Client: The target is a bacterial pyridoxamine 5'-phosphate oxidase family protein: MAQTNDHEMVSIYPFSDEEVDQLMDHSNECVLMWATRDGWPVGVTHAFVWRDGKVWLTFGSHRHRAEAIRRDPRVSVVVSSAGYPRRSSKGMPSGSITMKGRGEFFDDDHTKHWFYRASAVRDFPTRDP

The starting antibody Fv, numbered sequentially along each chain, is: VH: EVKLHQSGAELVNPGASVKISCKAPGYTFTRSMTEWVKQRPGHGLEWIGEILPFLDLTNYNEKFKDKATFTADTSSNTAYMQLSSLTSDDSAVYYCAKASFLYWGQGTTVTVSS VL: DIELTQSPSSMYASLGERVTITCKASQDIGKYLNWFQQKPGKSPKTLIYHSRNLMDGVPSRFSGSGSGQDYSLIISSLEFEDMGIYYCLQYYDLPLTFGGGTKLELK

Backbone model:
Amino acid sequence: MAQTNDHEMVSIYPFSDEEVDQLMDHSNECVLMWATRDGWPVGVTHAFVWRDGKVWLTFGSHRHRAEAIRRDPRVSVVVSSAGYPRRSSKGMPSGSITMKGRGEFFDDDHTKHWFYRASAVRDFPTRDP
Amino acid sequence: EVKLHQSGAELVNPGASVKISCKAPGYTFTRSMTEWVKQRPGHGLEWIGEILPFLDLTNYNEKFKDKATFTADTSSNTAYMQLSSLTSDDSAVYYCAKASFLYWGQGTTVTVSS
Amino acid sequence: DIELTQSPSSMYASLGERVTITCKASQDIGKYLNWFQQKPGKSPKTLIYHSRNLMDGVPSRFSGSGSGQDYSLIISSLEFEDMGIYYCLQYYDLPLTFGGGTKLELK
């Protein structure tokens, strides 16, 4: 798993701290971006959990992105209202934020337990078919 | 609507063991935590622990680590909790829950007789 | 362990009244808090998850709020069917813990 910490948050429109928290809590996906060995910016859409002021993700340790982030931990993350669940955007802030941070990997059971507990809400069948 | 179905009520002797089942829809079973909760009259709700079949991970409340054992059978989408060395303090209603406690089973009453 | 203190422990309220039940955590739990309703002889029913999200099928008179250590469940206009015991749960850190409950009775 990788996490990021952001020294600076950037959005197209100014958000209050509360609006940042609402956007991050409500959106189901982000775009995770990293640099290749040659310095090209690459990215993927990815599910995440927002906790303790950090973006948390899980992906296989054998993946190219895992190797790249271990080599150069600088990452960017974009979270936008486009990732809101289909029926629950009402009253929520519209727009996106870009965060810069450093990836850090965790493999302990404690982190896995809370992560999968927190993320289960996104996968249950009461969400729109 | 997610439905969790637990096994029926148990009347057991002190010192025996009991195994409670919790069946869930297959699409949620292996990748979500199954939580176990104890409720005695007048004692509110107590978290016993959890199992995540996907990663074969368990976590027990320290208070129950020598009392409860969790297993899962992915072929039947059923989680199990075994309670051992039963005493009167184990008489309670036991619930399973899933998806961060969004869904609860109907409860299984365990009565430890004398 | 993270302690959850619910207030009040019991209360009487009239039909149509606005009811507020609080849950205070011993530390910041990052909105990882759910609210449940339990009627006599029944299993708990989840009303609110992650502090403020209403479960499908739960009447809109129920709402949740809070962050950090302080959380509230609000019933905007009490109905007869709302009688029961209400619990909060934190699932931020181990062990997971429940509040002591709030018994809500019709006046």
């Amino acid at each position: 798993m990788a996490q990021t910490n952001d020294h600076e948050m950037v959005s197209i429109y100014p958000f209050s701290d509360e609006e940042v928290d609402q956007l991050m809590d409500h959106s189901n996906e982000c775009v995770l971006m990293w640099a290749t060995r040659d310095g090209w910016p690459v990215g993927v859409t990815h599910a995440f959990v927002w906790r303790d002021g950090k973006v948390w993700l899980t992906f296989g340790s054998h993946r190219h992105r895992a190797e790249a982030i271990r080599r150069d931990p600088r990452v960017s993350v974009v979270v936008s209202s486009a990732g809101y669940p289909r029926r629950s955007s009402k009253g929520m802030p519209s727009g996106s934020i870009t965060m810069k941070g450093r990836g850090e990997f965790f493999d302990d059971d404690h982190t896995k337990h809370w992560f999968y507990r927190a993320s289960a809400v996104r996968d249950f069948p009461t969400r729109d078919p | 609507e997610v439905k969790l179905h637990q096994s029926g009520a148990e009347l057991v002797n002190p010192g025996a063991s009991v195994k409670i089942s919790c069946k869930a829809p297959g699409y949620t079973f292996t990748r979500s935590m199954t939580e176990w909760v104890k409720q005695r009259p007048g004692h509110g709700l107590e978290w016993i622990g959890e199992i995540l079949p996907f990663l074969d991970l368990t976590n027990y409340n320290e208070k129950f680590k020598d009392k409860a054992t969790f297993t899962a059978d992915t072929s039947s989408n059923t989680a199990y909790m075994q309670l051992s060395s039963l005493t009167s303090d184990d008489s309670a209603v036991y619930y399973c829950a899933k998806a961060s406690f969004l869904y609860w089973g109907q409860g299984t009453t365990v009565t430890v007789s004398s | 362990d993270i302690e959850l203190t619910q207030s009040p422990s019991s209360m009487y309220a009239s039909l149509g009244e606005r009811v507020t039940i609080t849950c205070k955590a011993s530390q910041d739990i990052g909105k990882y808090l759910n609210w449940f309703q339990q009627k006599p002889g029944k299993s708990p029913k989840t009303l609110i998850y992650h502090s403020r999200n209403l479960m499908d099928g739960v009447p809109s008179r129920f709402s949740g709020s809070g962050s950090g250590q302080d959380y509230s469940l609000i019933i905007s206009s009490l109905e007869f069917e709302d009688m029961g015991i209400y619990y909060c749960l934190q699932y931020y850190d181990l062990p997971l813990t429940f509040g002591g409950g709030t018994k809500l009775e019709l006046k």

Consultant: All structures and binding effects here are computed predictions, not measurements.

Client: Are serine in place of heavy-chain Tyr27 and tryptophan in place of heavy-chain Leu102 neutral for binding?

Consultant: No, together they are predicted to be detrimental, so the parent sequence stays. In CDR-H1, serine gives up the tyrosine's contact with target Pro125. In CDR-H3, tryptophan keeps target Val121 and reaches Thr126, but light-chain Tyr49 loses Val121. Either replacement could be responsible.

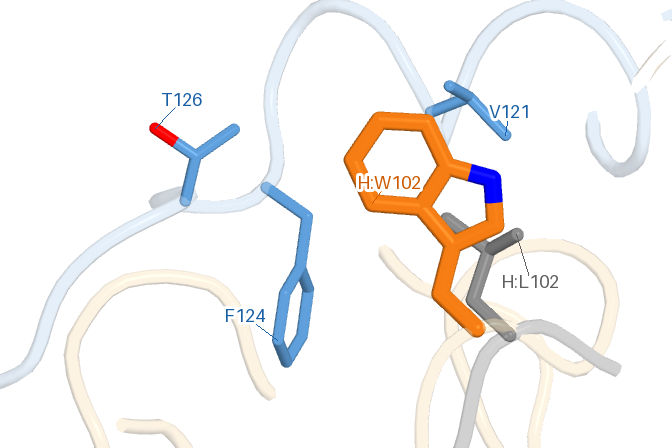
Tryptophan (orange) in place of heavy-chain Leu102 (gray), with target Val121, Phe124 and Thr126 (blue). Throughout, dashed lines are the polar contacts of just the one model drawn; the text counts only contacts that most of the models share.

Client: Summarise the consequence of glycine in place of heavy-chain Leu57 with asparagine in place of light-chain Tyr92.

Consultant: Essentially unaltered predicted binding, and neither is kept. Glycine sheds CDR-H2 packing against target Lys112 and His113. In CDR-L3, asparagine loses target Asp52 but retains the backbone hydrogen bond to Arg51 and adds another, perhaps compensating.

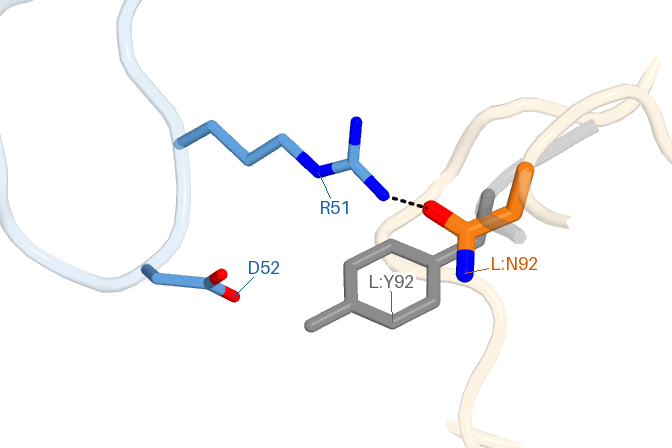
Asparagine in place of light-chain Tyr92, with target Arg51 and Asp52.

Client: Would threonine in place of light-chain Leu94 be a gain or a loss?

Consultant: A predicted gain, and it enters the parent sequence. This CDR-L3 leucine rests against target His110, whereas threonine only grazes Arg117. The backbone of heavy-chain Thr58 gains a hydrogen bond to target His113. A smaller, polar side chain may let the loops settle differently, but its own contacts don't explain the improvement.

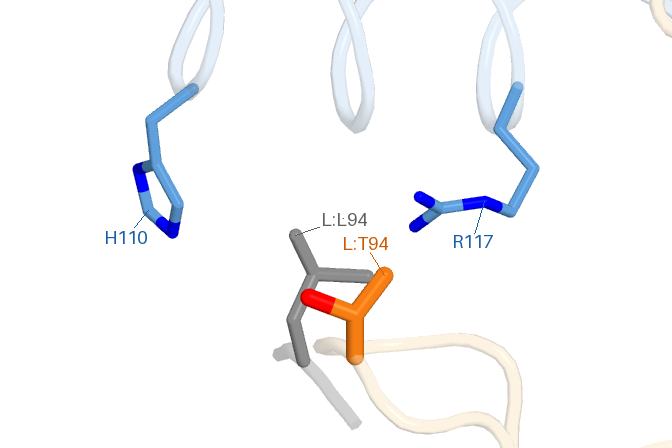
Threonine in place of light-chain Leu94, with target His110 and Arg117.

Client: Are proline in place of heavy-chain Met33 and tryptophan in place of light-chain Tyr91 neutral?

Consultant: No, the pair is predicted to be beneficial, and both carry forward. The CDR-H1 position shifts its contact from target His113 to Arg117. In CDR-L3, tryptophan preserves the backbone hydrogen bond and packing with target Arg117 while extending to Ala118 and Val121. Its broader ring plausibly suits this nonpolar stretch of helix, though the credit can't be divided.

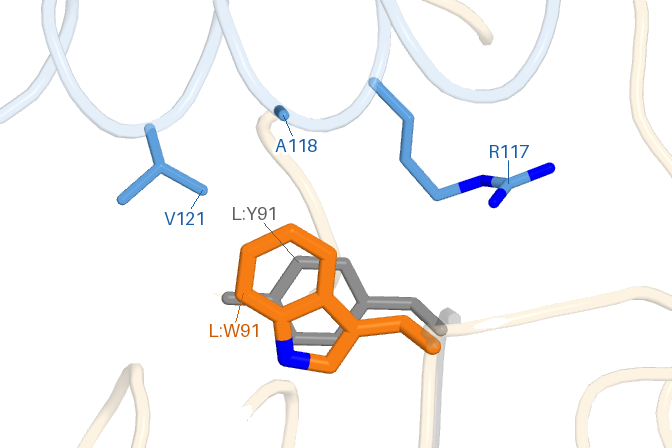
Tryptophan in place of light-chain Tyr91, with target Arg117, Ala118 and Val121.

Client: Summarise the effect of threonine in place of light-chain Asp93.

Consultant: Predicted binding is about the same, so aspartate stays. Its hydrogen bond from CDR-L3 to target His110 gives way to glancing contacts with His110 and Arg117, suggesting that the bond is dispensable.

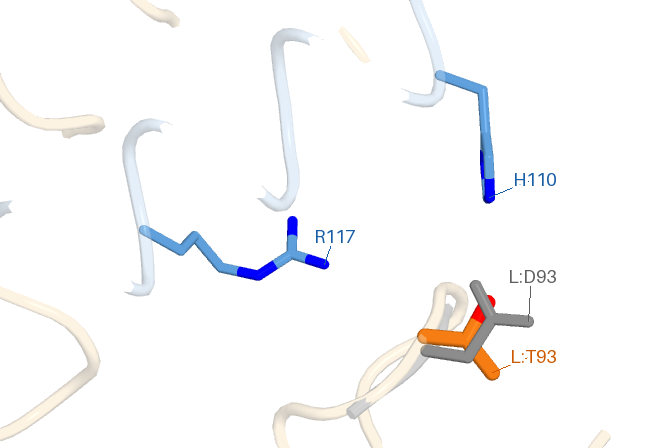
Threonine in place of light-chain Asp93, with target His110 and Arg117.

Client: Would histidine in place of heavy-chain Tyr103 be a gain or a loss?

Consultant: Neither one, by prediction, and tyrosine remains. Both rings lie against target Phe124 from CDR-H3, so the smaller one apparently suffices.

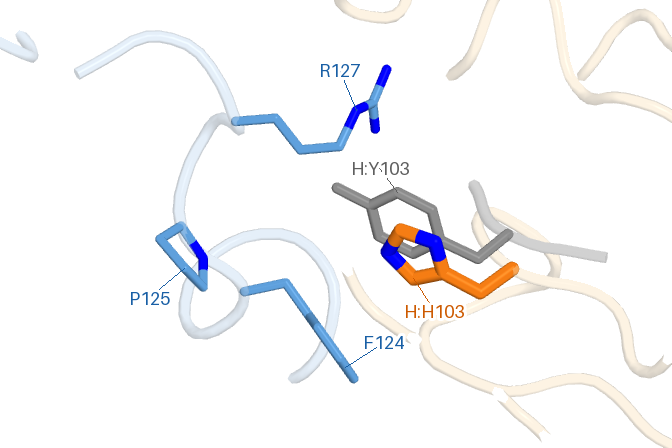
Histidine in place of heavy-chain Tyr103, with target Phe124, Pro125 and Arg127.

Client: Are glycine in place of heavy-chain Ser32 and valine in place of heavy-chain Phe54 neutral?

Consultant: Yes, they are predicted to be neutral and aren't adopted. The CDR-H1 position only skims the target either way, while valine loses the CDR-H2 ring's contact with target Tyr116. A new salt bridge between heavy-chain Arg31 and target Asp123 may offset that.

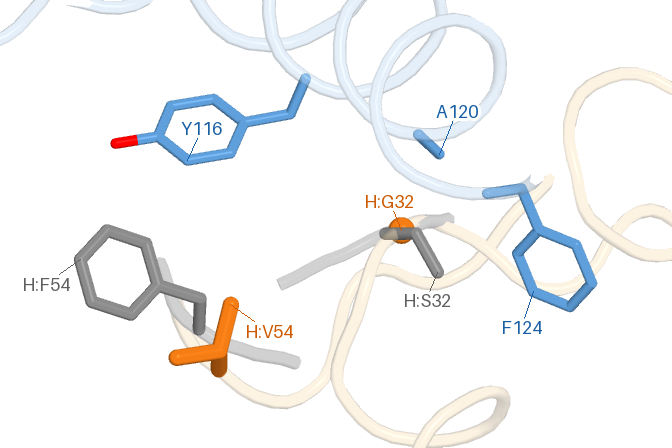
Glycine and valine in place of heavy-chain Ser32 and Phe54, with target Tyr116, Ala120 and Phe124.

Client: Summarise the consequence of serine in place of heavy-chain Asn59 with arginine in place of heavy-chain Tyr103.

Consultant: Enhanced predicted binding, and both join the parent sequence. Serine in CDR-H2 still meets target His113, and arginine still meets Phe124. Heavy-chain Glu50 and Leu102 also gain packing with those target residues, respectively, though other contacts lapse. Arginine can lie well against an aromatic ring, but this trial doesn't separate the replacements.

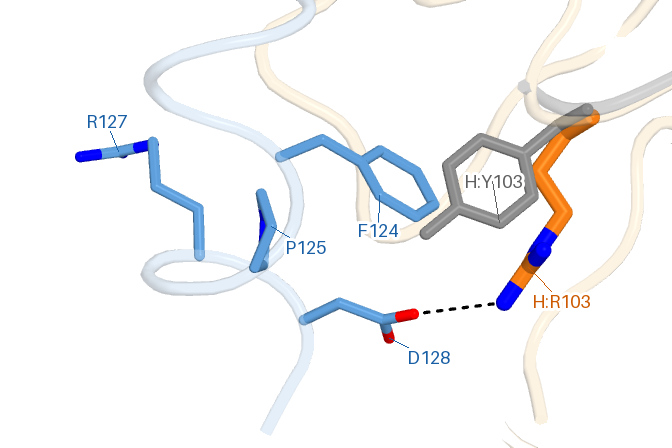
Arginine in place of heavy-chain Tyr103, with target Phe124, Pro125, Arg127 and Asp128.

Client: Would phenylalanine in place of both heavy-chain Leu52 and light-chain Arg52 be a gain or a loss?

Consultant: Neither is predicted, so the parent sequence stands. The CDR-H2 ring adds target His113 and Arg117 to leucine's Tyr116 contact, and the CDR-L2 ring meets target Asp25 and His26, where arginine only brushed Gln22 and Met92. However, heavy-chain Pro33 loses Tyr116 and Arg117, so the packing seems largely redistributed.

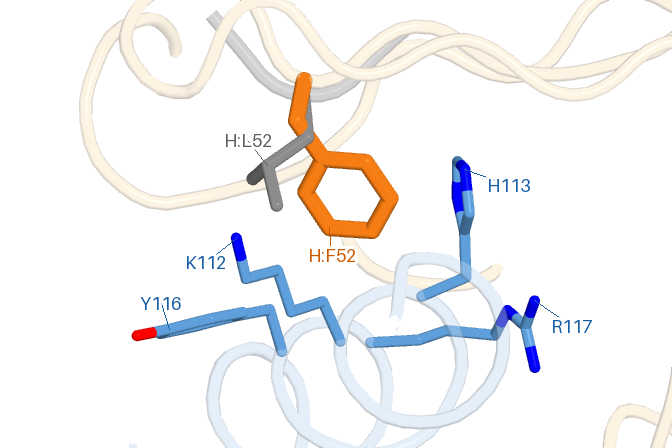
Phenylalanine in place of heavy-chain Leu52, with target Lys112, His113, Tyr116 and Arg117.

Client: Is isoleucine in place of heavy-chain Ala99 neutral?

Consultant: Yes, neutral in the prediction, and alanine is retained. This CDR-H3 position extends from target Phe124 to Ala120 and Val121 as well. The contacts don't explain why the extra hydrophobic packing brings no benefit.

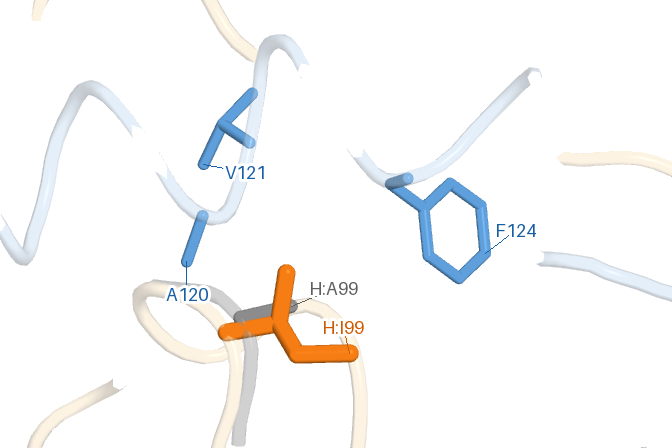
Isoleucine in place of heavy-chain Ala99, with target Ala120, Val121 and Phe124.

Client: Summarise the effect of tryptophan in place of heavy-chain Ser100.

Consultant: Greatly reduced predicted binding, so serine stays. Both hydrogen-bond from CDR-H3 to the backbone of target Arg117, and tryptophan also presses along the helix from Arg117 to Val121. Yet heavy-chain Pro33 loses target Tyr116, heavy-chain Leu102 loses Phe124, and light-chain Tyr32 loses its hydrogen bond to Trp50. The bulky ring probably crowds the interface and displaces its neighbours.

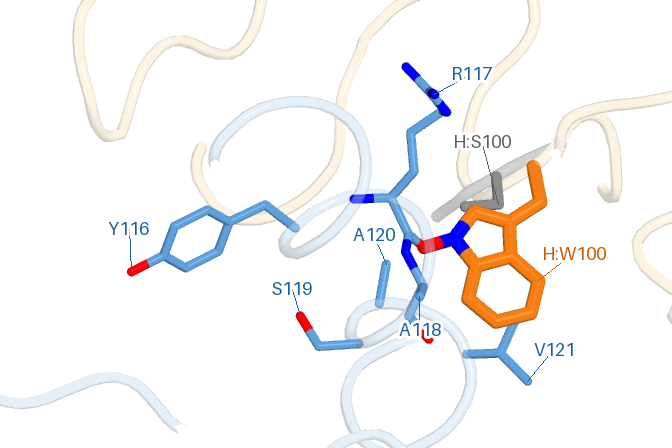
Tryptophan in place of heavy-chain Ser100, with target Tyr116 through Val121.

Client: Would tryptophan in place of heavy-chain Arg31 with leucine in place of light-chain Tyr32 be a gain or a loss?

Consultant: Neither one is expected, and both are dropped. The CDR-H1 position only grazes target Tyr116, before and after. In CDR-L1, leucine lacks the hydroxyl to bond with the backbone of target Trp50 and loosens contact with Arg51, at no evident net cost.

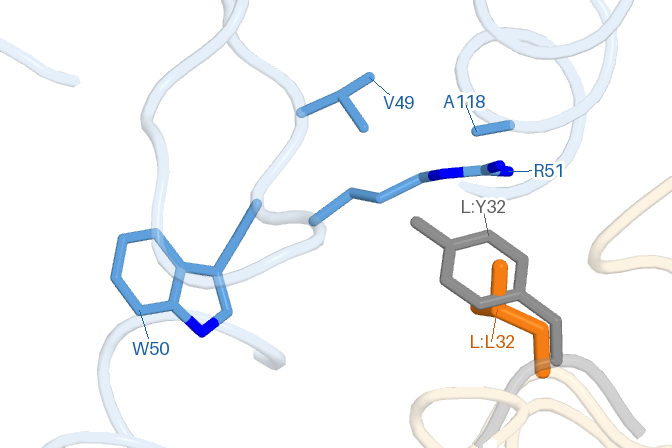
Leucine in place of light-chain Tyr32, with target Val49, Trp50, Arg51 and Ala118.

Client: Is leucine in place of heavy-chain Tyr27 neutral?

Consultant: Yes, it is computed to be neutral and isn't kept. In this parent sequence the CDR-H1 tyrosine has no lasting target contact, and leucine makes none either.

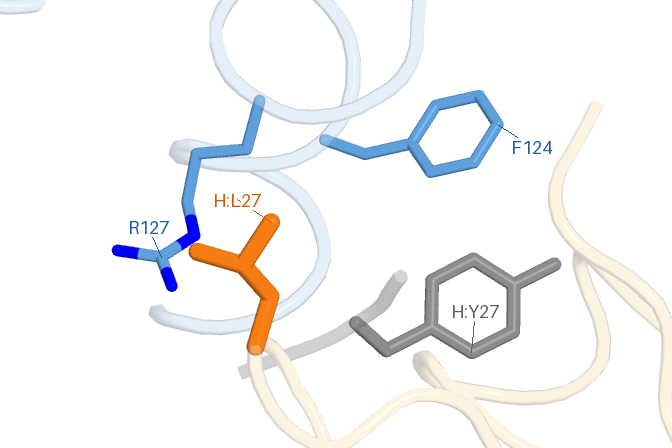
Leucine in place of heavy-chain Tyr27, with target Phe124 and Arg127.

Client: Summarise the effect of lysine in place of heavy-chain Arg103.

Consultant: Little change in predicted binding, so arginine remains. Both long, positive side chains rest on target Phe124, suggesting that the guanidinium group isn't essential.

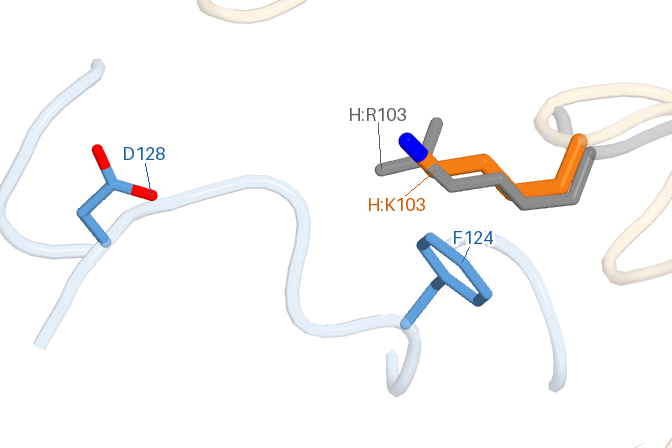
Lysine in place of heavy-chain Arg103, with target Phe124 and Asp128.

Client: Which design is best overall?

Consultant: The one carrying heavy-chain Pro33, Ser59 and Arg103 with light-chain Trp91 and Thr94. It is predicted to bind far better than the start, with moderate confidence in the interface: VH: EVKLHQSGAELVNPGASVKISCKAPGYTFTRSPTEWVKQRPGHGLEWIGEILPFLDLTSYNEKFKDKATFTADTSSNTAYMQLSSLTSDDSAVYYCAKASFLRWGQGTTVTVSS VL: DIELTQSPSSMYASLGERVTITCKASQDIGKYLNWFQQKPGKSPKTLIYHSRNLMDGVPSRFSGSGSGQDYSLIISSLEFEDMGIYYCLQWYDTPLTFGGGTKLELK

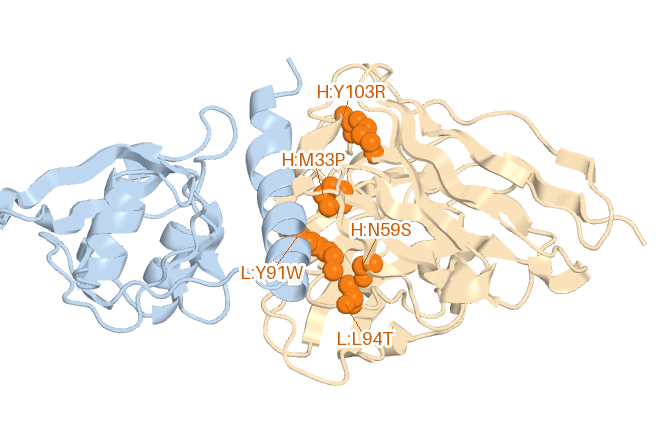
The final complex, target pale blue and binder pale orange, with changed side chains as orange spheres.

Client: What does this target want from a binder?

Consultant: The predictions favor enclosing target Arg117, with an acidic partner at heavy-chain Glu50, packing from heavy-chain Pro33 and light-chain Trp91, and a small hydrogen-bonding residue at heavy-chain Ser100. Nonpolar CDR-H2 side chains cover target Tyr116, while heavy-chain position 103 meets target Phe124 with either a ring or a long positive side chain. At light-chain position 94, threonine is preferred to leucine.

The models argue against tryptophan at heavy-chain position 100, and against combining heavy-chain Ser27 with Trp102. Avoid adding bulk merely to touch more of the target, especially where it costs neighbouring residues their contacts.